The target is a bacterial EVE domain-containing protein.

Target sequence: MIKVGIPETTGDRFAFPSQKTMYGGKRIAAGDTIFLFASENEGGAGLVARGVVTAAESVPRRPGIERQTPRVSLSVRRTTSATRPLGRRELRPFDAWDDGRPETELNFKLYRQATNKIICISATTAAFLAGCCEDG

Starting nanobody (residues numbered sequentially along each chain): QVQLQESGGGLVQPGGSLRLSCAASGLSDSFNVMSWYRQAPGKERELVATTFESGISSQYADSVKGRFTISRDNAKNTVSLQMNSLKPEDTAVYYCNLLTSYYGLGDDYWGQGTQVTVSS

The two are predicted to dock like this:
Amino acid sequence: MIKVGIPETTGDRFAFPSQKTMYGGKRIAAGDTIFLFASENEGGAGLVARGVVTAAESVPRRPGIERQTPRVSLSVRRTTSATRPLGRRELRPFDAWDDGRPETELNFKLYRQATNKIICISATTAAFLAGCCEDG
Amino acid sequence: QVQLQESGGGLVQPGGSLRLSCAASGLSDSFNVMSWYRQAPGKERELVATTFESGISSQYADSVKGRFTISRDNAKNTVSLQMNSLKPEDTAVYYCNLLTSYYGLGDDYWGQGTQVTVSS
Repeated sequence: MIKVGIPETTGDRFAFPSQKTMYGGKRIAAGDTIFLFASENEGGAGLVARGVVTAAESVPRRPGIERQTPRVSLSVRRTTSATRPLGRRELRPFDAWDDGRPETELNFKLYRQATNKIICISATTAAFLAGCCEDG
Repeated sequence: QVQLQESGGGLVQPGGSLRLSCAASGLSDSFNVMSWYRQAPGKERELVATTFESGISSQYADSVKGRFTISRDNAKNTVSLQMNSLKPEDTAVYYCNLLTSYYGLGDDYWGQGTQVTVSS
């Protein structure tokens, strides 16, 4: 899962240099399923696409700085497009700490910090997101 | 305008080696990913190897791991593919690919391809 500033949503390929990772996102690898969210702070409306990671590379730690969020550069191929709205507005009501709902996990991991990042999500939340891309 | 020029293809016997090169011109300072693809007759184009602009890590198709090495020279804007222990199933047209990033959107650029033939 990645949240980024993407002004155009019609392309089939994506490349993301040096993205912050959180919540296990540093383990992202080629072959992984990924969901793309376009940041509302940069003109997006949330969920854009489902894709596959075609390549991933850890960014080396900068010497002399002890506290560094792990970063990954990656490339992605779109496999399907989102068919239902799912962004900050739809997720904001799910503000519980942890109630087992996919929307609560997404709101917590994506929107409680206003930063672009790669995150790992539960299998339940991945299935929920796949349903938002397969409505056809 | 980005342009890619492949070289180094040819005919070799099984077990032989070839080194492919791809020179890129017209590159901006933006992030990019360079890859080699191949397409055998009657088959779909497949990814062979990928390297990022940093050159720190590389990724390979399972069918070529341990035999092929991708490398990159950013001073010359070239990517190379060292192909060792070649097999008849490696016979294909090999294509250089450059993926750039423009606000997350990728633009693909392709070379014209270079033929590799592995035959006794």

Every structure and outcome described here came from a model's prediction, and none from an experiment.

In the first trial, the mutation Tyr103 to Asn in the binder's CDR3 scored above the starting design. Both side chains only grazed the target loop at Gly5, Ile6 and Pro7, so the contacts did not explain the gain. The variant became the reference, the best design so far and the basis for further mutations.

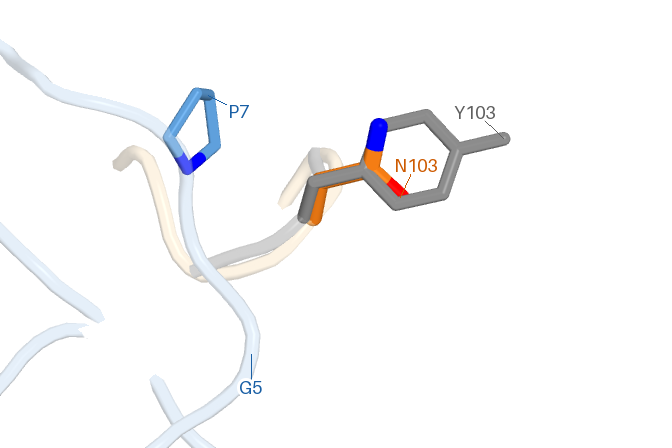
Tyr103 to Asn beside target Gly5 and Pro7, with the old side chain in gray, the new one in orange and target residues in blue. Only one of the repeated predictions is pictured each time, with dashes for its possible hydrogen bonds; some don't hold up in repeat predictions, and the text doesn't count them.

Trial 2 changed Ser101 to Thr in CDR3, and the modelled interface deteriorated sharply. The serine had rested against target Ala15 and hydrogen-bonded to its backbone, whereas the variant could not be placed reliably on the target. Threonine keeps the hydroxyl but adds a methyl group, which may not have fitted so close to the target strand. Ser101 was retained.

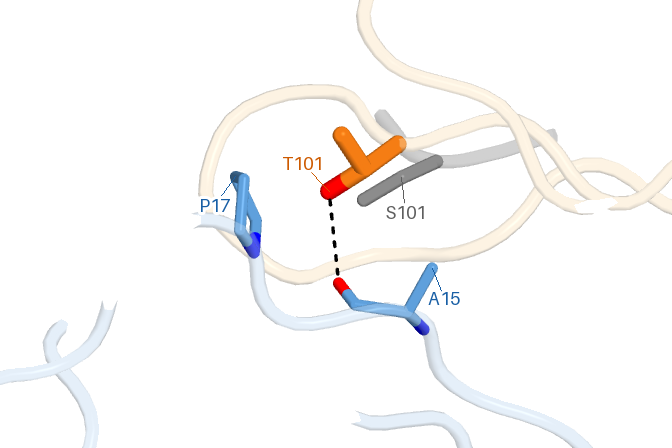
Ser101 to Thr, with target Ala15 and Pro17.

Trial 3 combined Ile56 to Phe and Ser57 to Asn in CDR2 with Leu99 to Asn in CDR3. It came out far behind in the prediction, with no dependable binding geometry, and was discarded. In the reference, Ile56 had lain against target Pro60, Ser57 had hydrogen-bonded to target Glu57, and Leu99 had covered target Arg13 and Ala15. A polar amide would plausibly be a poor substitute for that leucine, although any of the three mutations could have contributed.

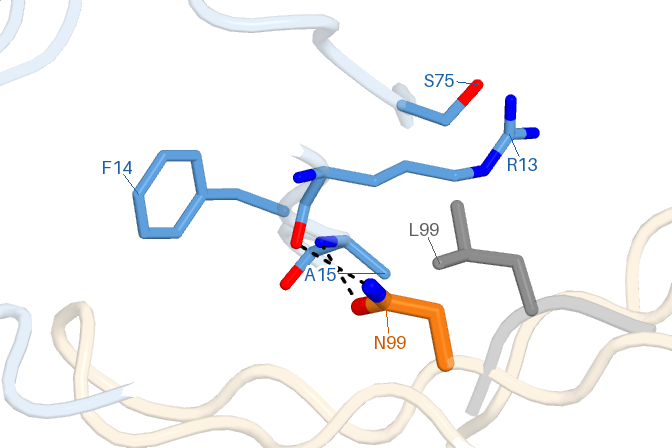
Leu99 to Asn near target Arg13, Phe14, Ala15 and Ser75.

With Ser30 to His in CDR1, Ile56 to Arg in CDR2 and Thr100 to Ile in CDR3, the modelled interface improved in trial 4. Arg56 preserved the contact with target Pro60 and added a salt bridge to target Glu57, as its long aliphatic stem and charged tip allow. Position 30 made no lasting contact before or after, and position 100 lost a faint one with target Ala15. Elsewhere, binder Phe31 gained contact with target Phe16, while binder Ser57 lost its backbone hydrogen bond to Glu57. The salt bridge was an attractive explanation, but it was not tested alone. All three mutations entered the reference.

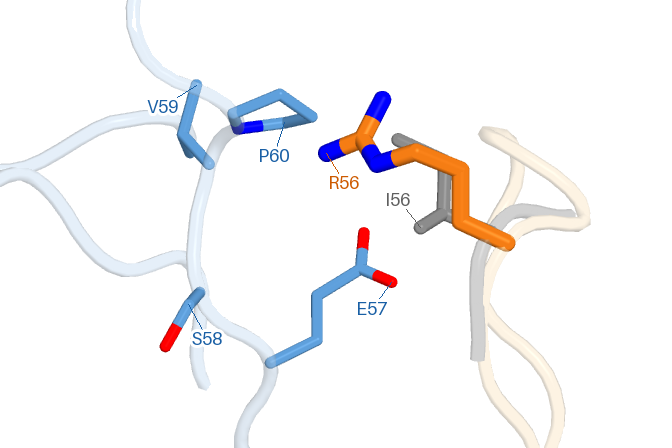
Ile56 to Arg alongside target Glu57, Ser58, Val59 and Pro60.

Trial 5 introduced Arg56 to Tyr and Gln59 to Met in CDR2, with Leu99 to Glu in CDR3, and scored far below the reference. No trustworthy complex emerged, and the mutations were dropped. Tyrosine could not reproduce the salt bridge to target Glu57, and methionine lacked the amide of Gln59, which had lain on target Ala55 and hydrogen-bonded to the backbone of Ala56. Glutamate at 99 might seem a partner for target Arg13, but it would also put a charge where leucine had covered the nonpolar Ala15.

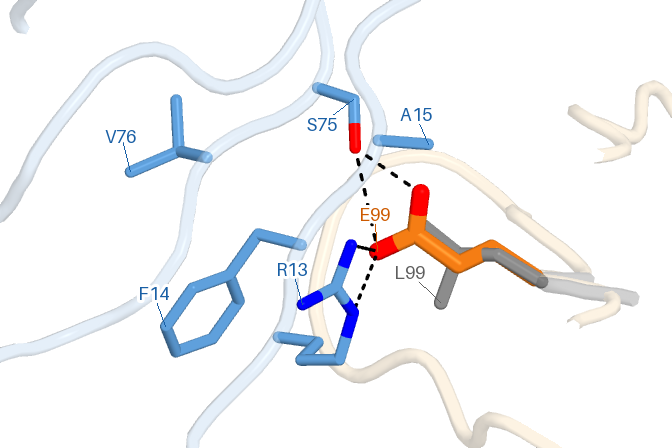
Leu99 to Glu, with target Arg13, Phe14, Ala15, Ser75 and Val76.

Three CDR3 mutations, Ser101 to Leu, Asn103 to His and Leu105 to Ile, put trial 6 far behind in the prediction. The variant had no well-defined position on the target and was set aside. Leucine at 101 removed the hydroxyl suited to bonding with the backbone of target Ala15 and added bulk, consistent with the crowding suspected in trial 2. Isoleucine at 105 may also have disturbed the fit against target Ile6 and Phe14, while Asn103 had only brushed Ile6.

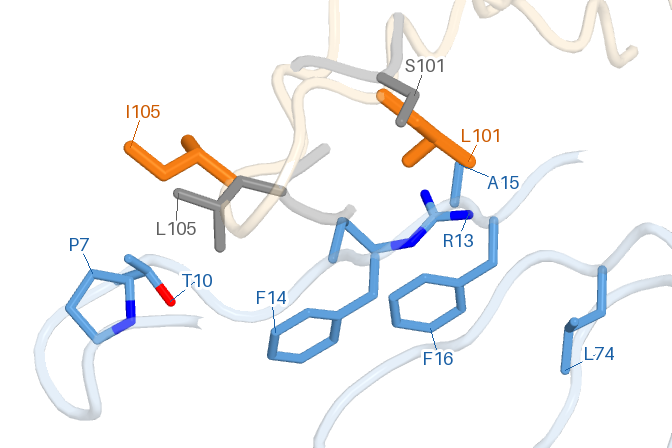
Leu105 to Ile and Ser101 to Leu, superimposed on the reference pose near target Pro7, Thr10 and Arg13 through Phe16.

In trial 7, CDR2 received Phe52 to Asn, Arg56 to Gln and Ser57 to Lys, and the modelled interface deteriorated severely. Phe52 had spanned two target strands, touching Ala55, Ala56 and Glu57 on one and Ser73 and Leu74 on the other. A small amide was unlikely to cover that surface, and the other mutations replaced two polar partners of Glu57. Without a reliable structure, these effects could not be separated. The reference stood.

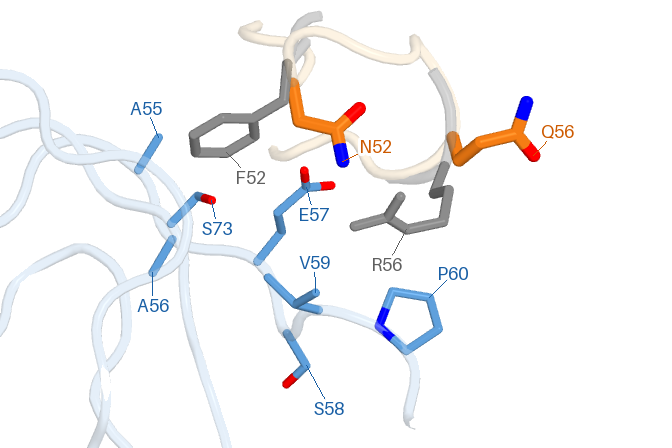
Phe52 to Asn and Arg56 to Gln, overlaid on the reference pose with target Ala55 through Pro60 and Ser73.

Trial 8 joined Phe31 to Ile in CDR1 with Ser54 to Lys and Arg56 to Ser in CDR2. It scored far below the reference, gave no convincing complex and was not kept. The Phe31 ring had contacted target Ala15, Phe16, Pro17 and Ser73, a patch that isoleucine may have filled less well. The CDR2 mutations also removed the serine that hydrogen-bonded to target Glu57 and the arginine that paired with its charge.

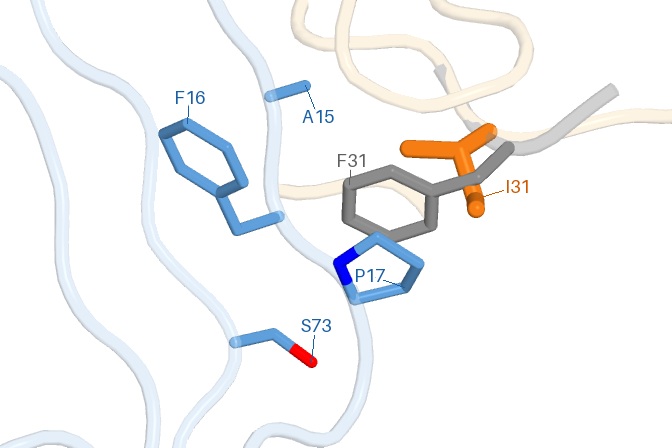
Phe31 to Ile among target Ala15, Phe16, Pro17 and Ser73.

Phe52 to Trp in CDR2, with Leu99 to Phe and Asp108 to Asn in CDR3, came out far behind in the prediction in trial 9. The binder's placement became uncertain, and the reference was unchanged. The larger rings may have overfilled the sites by target Ala55 and Ala15, even though they remained hydrophobic. Asparagine at 108 kept roughly the shape of aspartate but lacked the charge for its salt bridge with target Arg13.

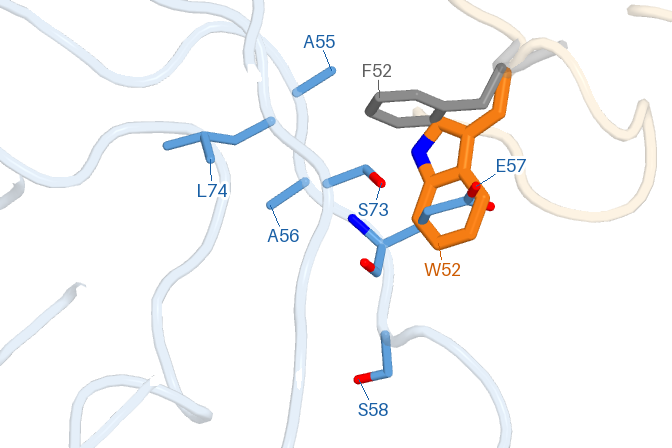
Phe52 to Trp, superimposed on the reference pose beside target Ala55 through Ser58, Ser73 and Leu74.

Trial 10 made the mutations Phe31 to Thr, Phe52 to Tyr and Arg56 to Tyr across CDR1 and CDR2. The modelled interface deteriorated greatly, leaving no credible arrangement, and none was retained. Threonine offered less nonpolar surface to the patch around target Pro17, and position 56 lost its charge. Tyrosine at 52 preserved the ring, but its hydroxyl might have been buried against the target strands without a partner.

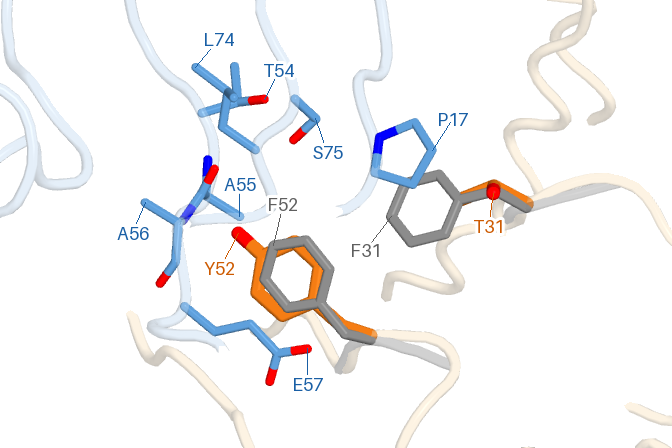
Phe52 to Tyr and Phe31 to Thr, overlaid on the reference pose with target Pro17, Thr54 through Glu57, Leu74 and Ser75.

In trial 11, Phe31 to Leu in CDR1 accompanied Gly104 to Val and Gly106 to Trp in CDR3, and the variant scored far below the reference. The two glycines had formed backbone-to-backbone hydrogen bonds with target Ala15 and Arg13, respectively. Glycine permits a close approach and unusual backbone angles, so added side chains may have disrupted this pairing. Loss of the ring at 31 could also have mattered. The variant could not be positioned with confidence and was discarded.

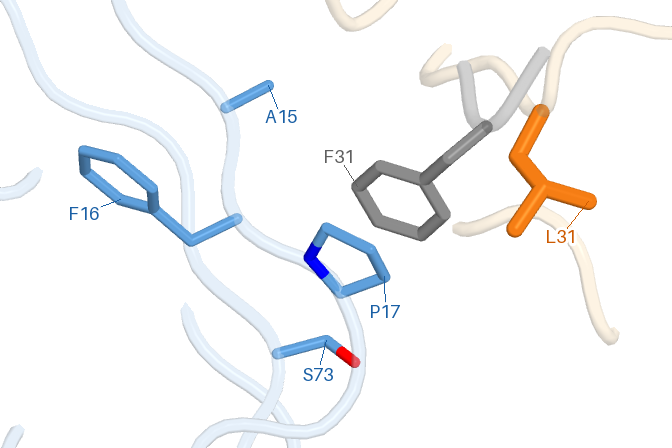
Phe31 to Leu, placed on the reference pose near target Ala15, Phe16, Pro17 and Ser73.

Trial 12 changed Ser57 to Thr in CDR2 and came out about level with the reference. Threonine maintained the hydrogen bond to target Glu57 and also packed against that residue. The same substitution that had been so costly at 101 was therefore tolerated here, but it brought no clear advantage, and the reference kept its serine.

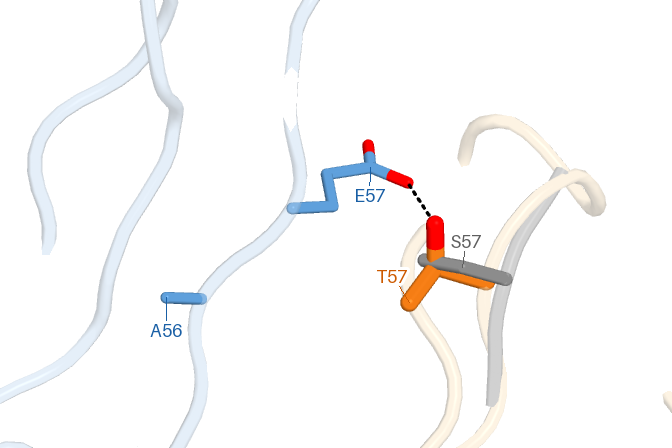
Ser57 to Thr beside target Ala56 and Glu57.

The CDR1 mutation Val33 to Ile, in trial 13, scored about the same as the reference. Valine had made no persistent contact, and the longer isoleucine only just reached target Leu74 and Ser75. So light a touch apparently added little, and the mutation was not adopted.

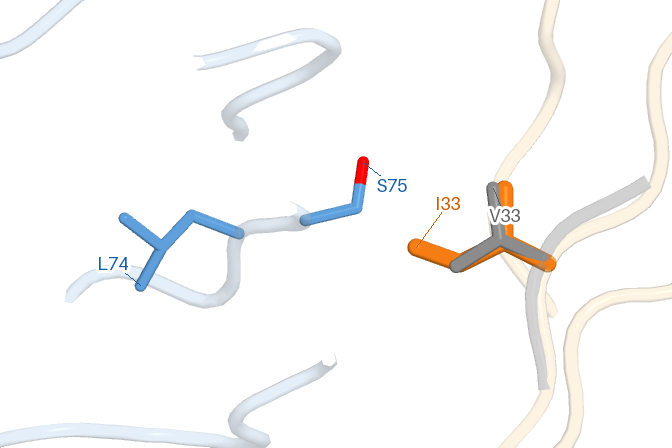
Val33 to Ile near target Leu74 and Ser75.

Trial 14 combined Val33 to Ile, Arg56 to Ile and Leu105 to Tyr, one in each CDR, and the modelled interface held roughly steady. Ile33 now rested on target Ser75, while Ile56 kept contact with target Pro60 but gave up the salt bridge. Tyr105 retained the contacts with target Ile6 and Phe14, reached Thr9 and hydrogen-bonded to the backbone of Pro7. Gains and losses may have cancelled, and the salt bridge was evidently dispensable in this combination. The reference stayed in place.

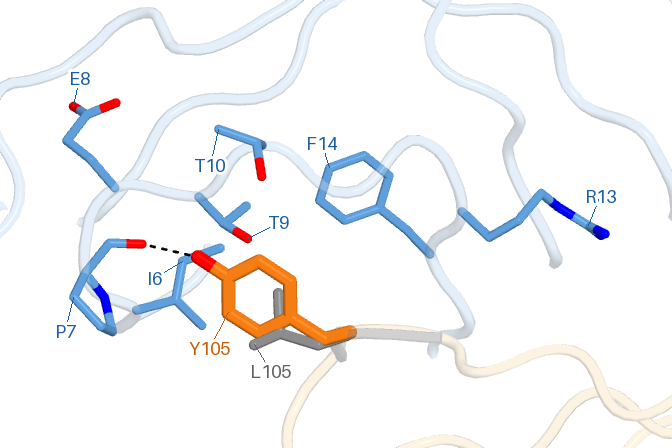
Leu105 to Tyr, with target Ile6 through Thr10, Arg13 and Phe14.

With Arg56 to Met in CDR2 and Leu99 to Ile and Gly104 to Ala in CDR3, trial 15 came out far behind in the prediction. It yielded no reliable complex and was dropped. Since trial 14 had tolerated a nonpolar residue at 56, suspicion fell more on CDR3. Isoleucine branches closer to the backbone than leucine and may have fitted poorly over target Arg13 and Ala15, while even a methyl at 104 might have hindered backbone pairing with Ala15.

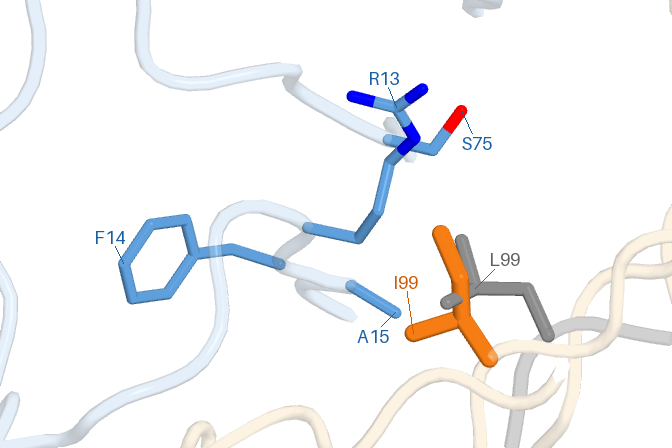
Leu99 to Ile beside target Arg13, Phe14, Ala15 and Ser75.

Trial 16 brought together Phe52 to Tyr in CDR2 with Gly104 to Lys and Gly106 to Leu in CDR3, and it scored far below the reference. As in trial 11, both glycines that paired with target Arg13 and Ala15 were replaced, and no dependable binding mode remained. The added hydroxyl at 52, facing the target surface around Ala55 and Leu74, may have shared responsibility. None of the mutations was carried forward.

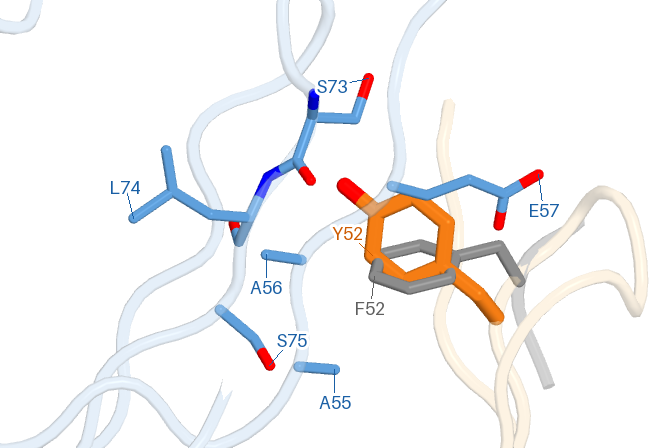
Phe52 to Tyr, with target Ala55 through Glu57 and Ser73 through Ser75.

In trial 17, Glu53 to Gln and Ser57 to Thr in CDR2 accompanied Leu105 to Asn in CDR3, and the modelled interface improved. Asn105 exchanged leucine's contacts with target Ile6 and Phe14 for hydrogen bonds to the backbone of target Glu8 and Thr10, a natural role for a short amide beside a loop. Thr57 again hydrogen-bonded to and packed against target Glu57, and position 53 had no stable contact in either form. Because Thr57 alone had been neutral, Asn105 was a plausible source of the gain, although removing the charge at 53 could have helped. This variant became the reference.

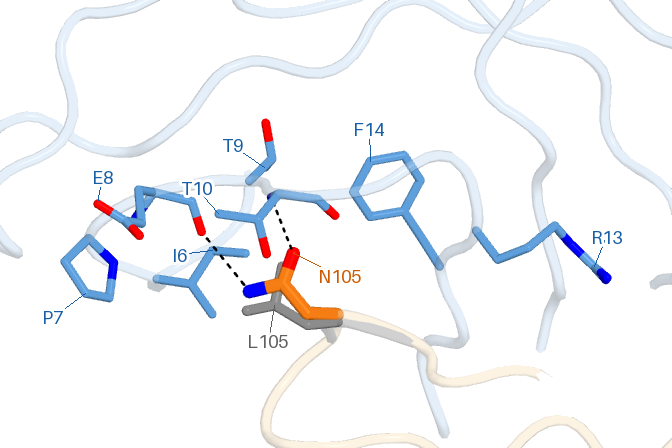
Leu105 to Asn alongside target Ile6 through Thr10, Arg13 and Phe14.

The design from trial 17 was the best overall: QVQLQESGGGLVQPGGSLRLSCAASGLSDHFNVMSWYRQAPGKERELVATTFQSGRTSQYADSVKGRFTISRDNAKNTVSLQMNSLKPEDTAVYYCNLLISYNGNGDDYWGQGTQVTVSS

It carried Ser30 to His, Glu53 to Gln, Ile56 to Arg, Ser57 to Thr, Thr100 to Ile, Tyr103 to Asn and Leu105 to Asn, and it scored far above the starting design. Its interface was predicted with moderate confidence and also included a hydrogen bond from binder framework residue Tyr37 to target Arg77.

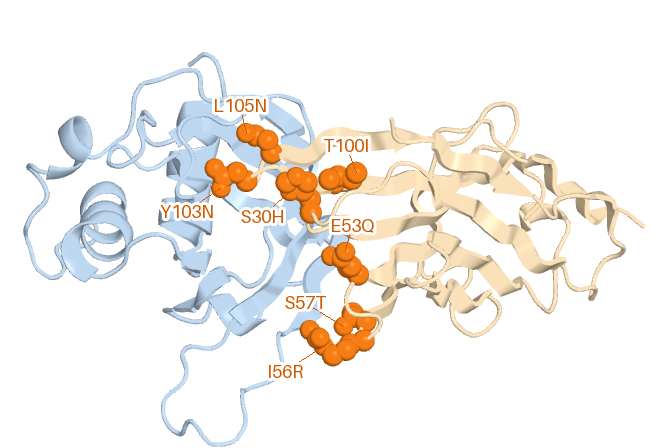
The final complex, with the target in pale blue, the binder in pale orange and side chains that differ from the start as orange spheres.

Along the target strand from Arg13 to Ala15, the predictions favored a closely fitting CDR3: glycines at 104 and 106 for backbone pairing, a small serine at 101, leucine at 99 for nonpolar contact, and aspartate at 108 opposite Arg13. Beside the neighbouring target loop, asparagine was preferred to tyrosine at binder position 103. Position 105 accommodated leucine, tyrosine or asparagine, with the hydrogen-bonding amide present in the best design.

In CDR1 and CDR2, the predictions favored keeping Phe31 over target Ala15 and Pro17, Phe52 across the strands bearing target Ala55 and Leu74, and Thr50 and Gln59 against Ala55. Target Glu57 was best served by hydroxyls at binder positions 54 and 57, together with an arginine at 56 that appeared useful but replaceable.

The clearest thing to avoid was extra bulk at binder position 101, where a single added methyl was enough to undo the predicted complex. Every variant that replaced Phe31, Phe52, Leu99, Gly104 or Gly106 also fell far behind. Those mutations always came with others, so the predictions favored preserving these residues as a group, without establishing how much each contributed.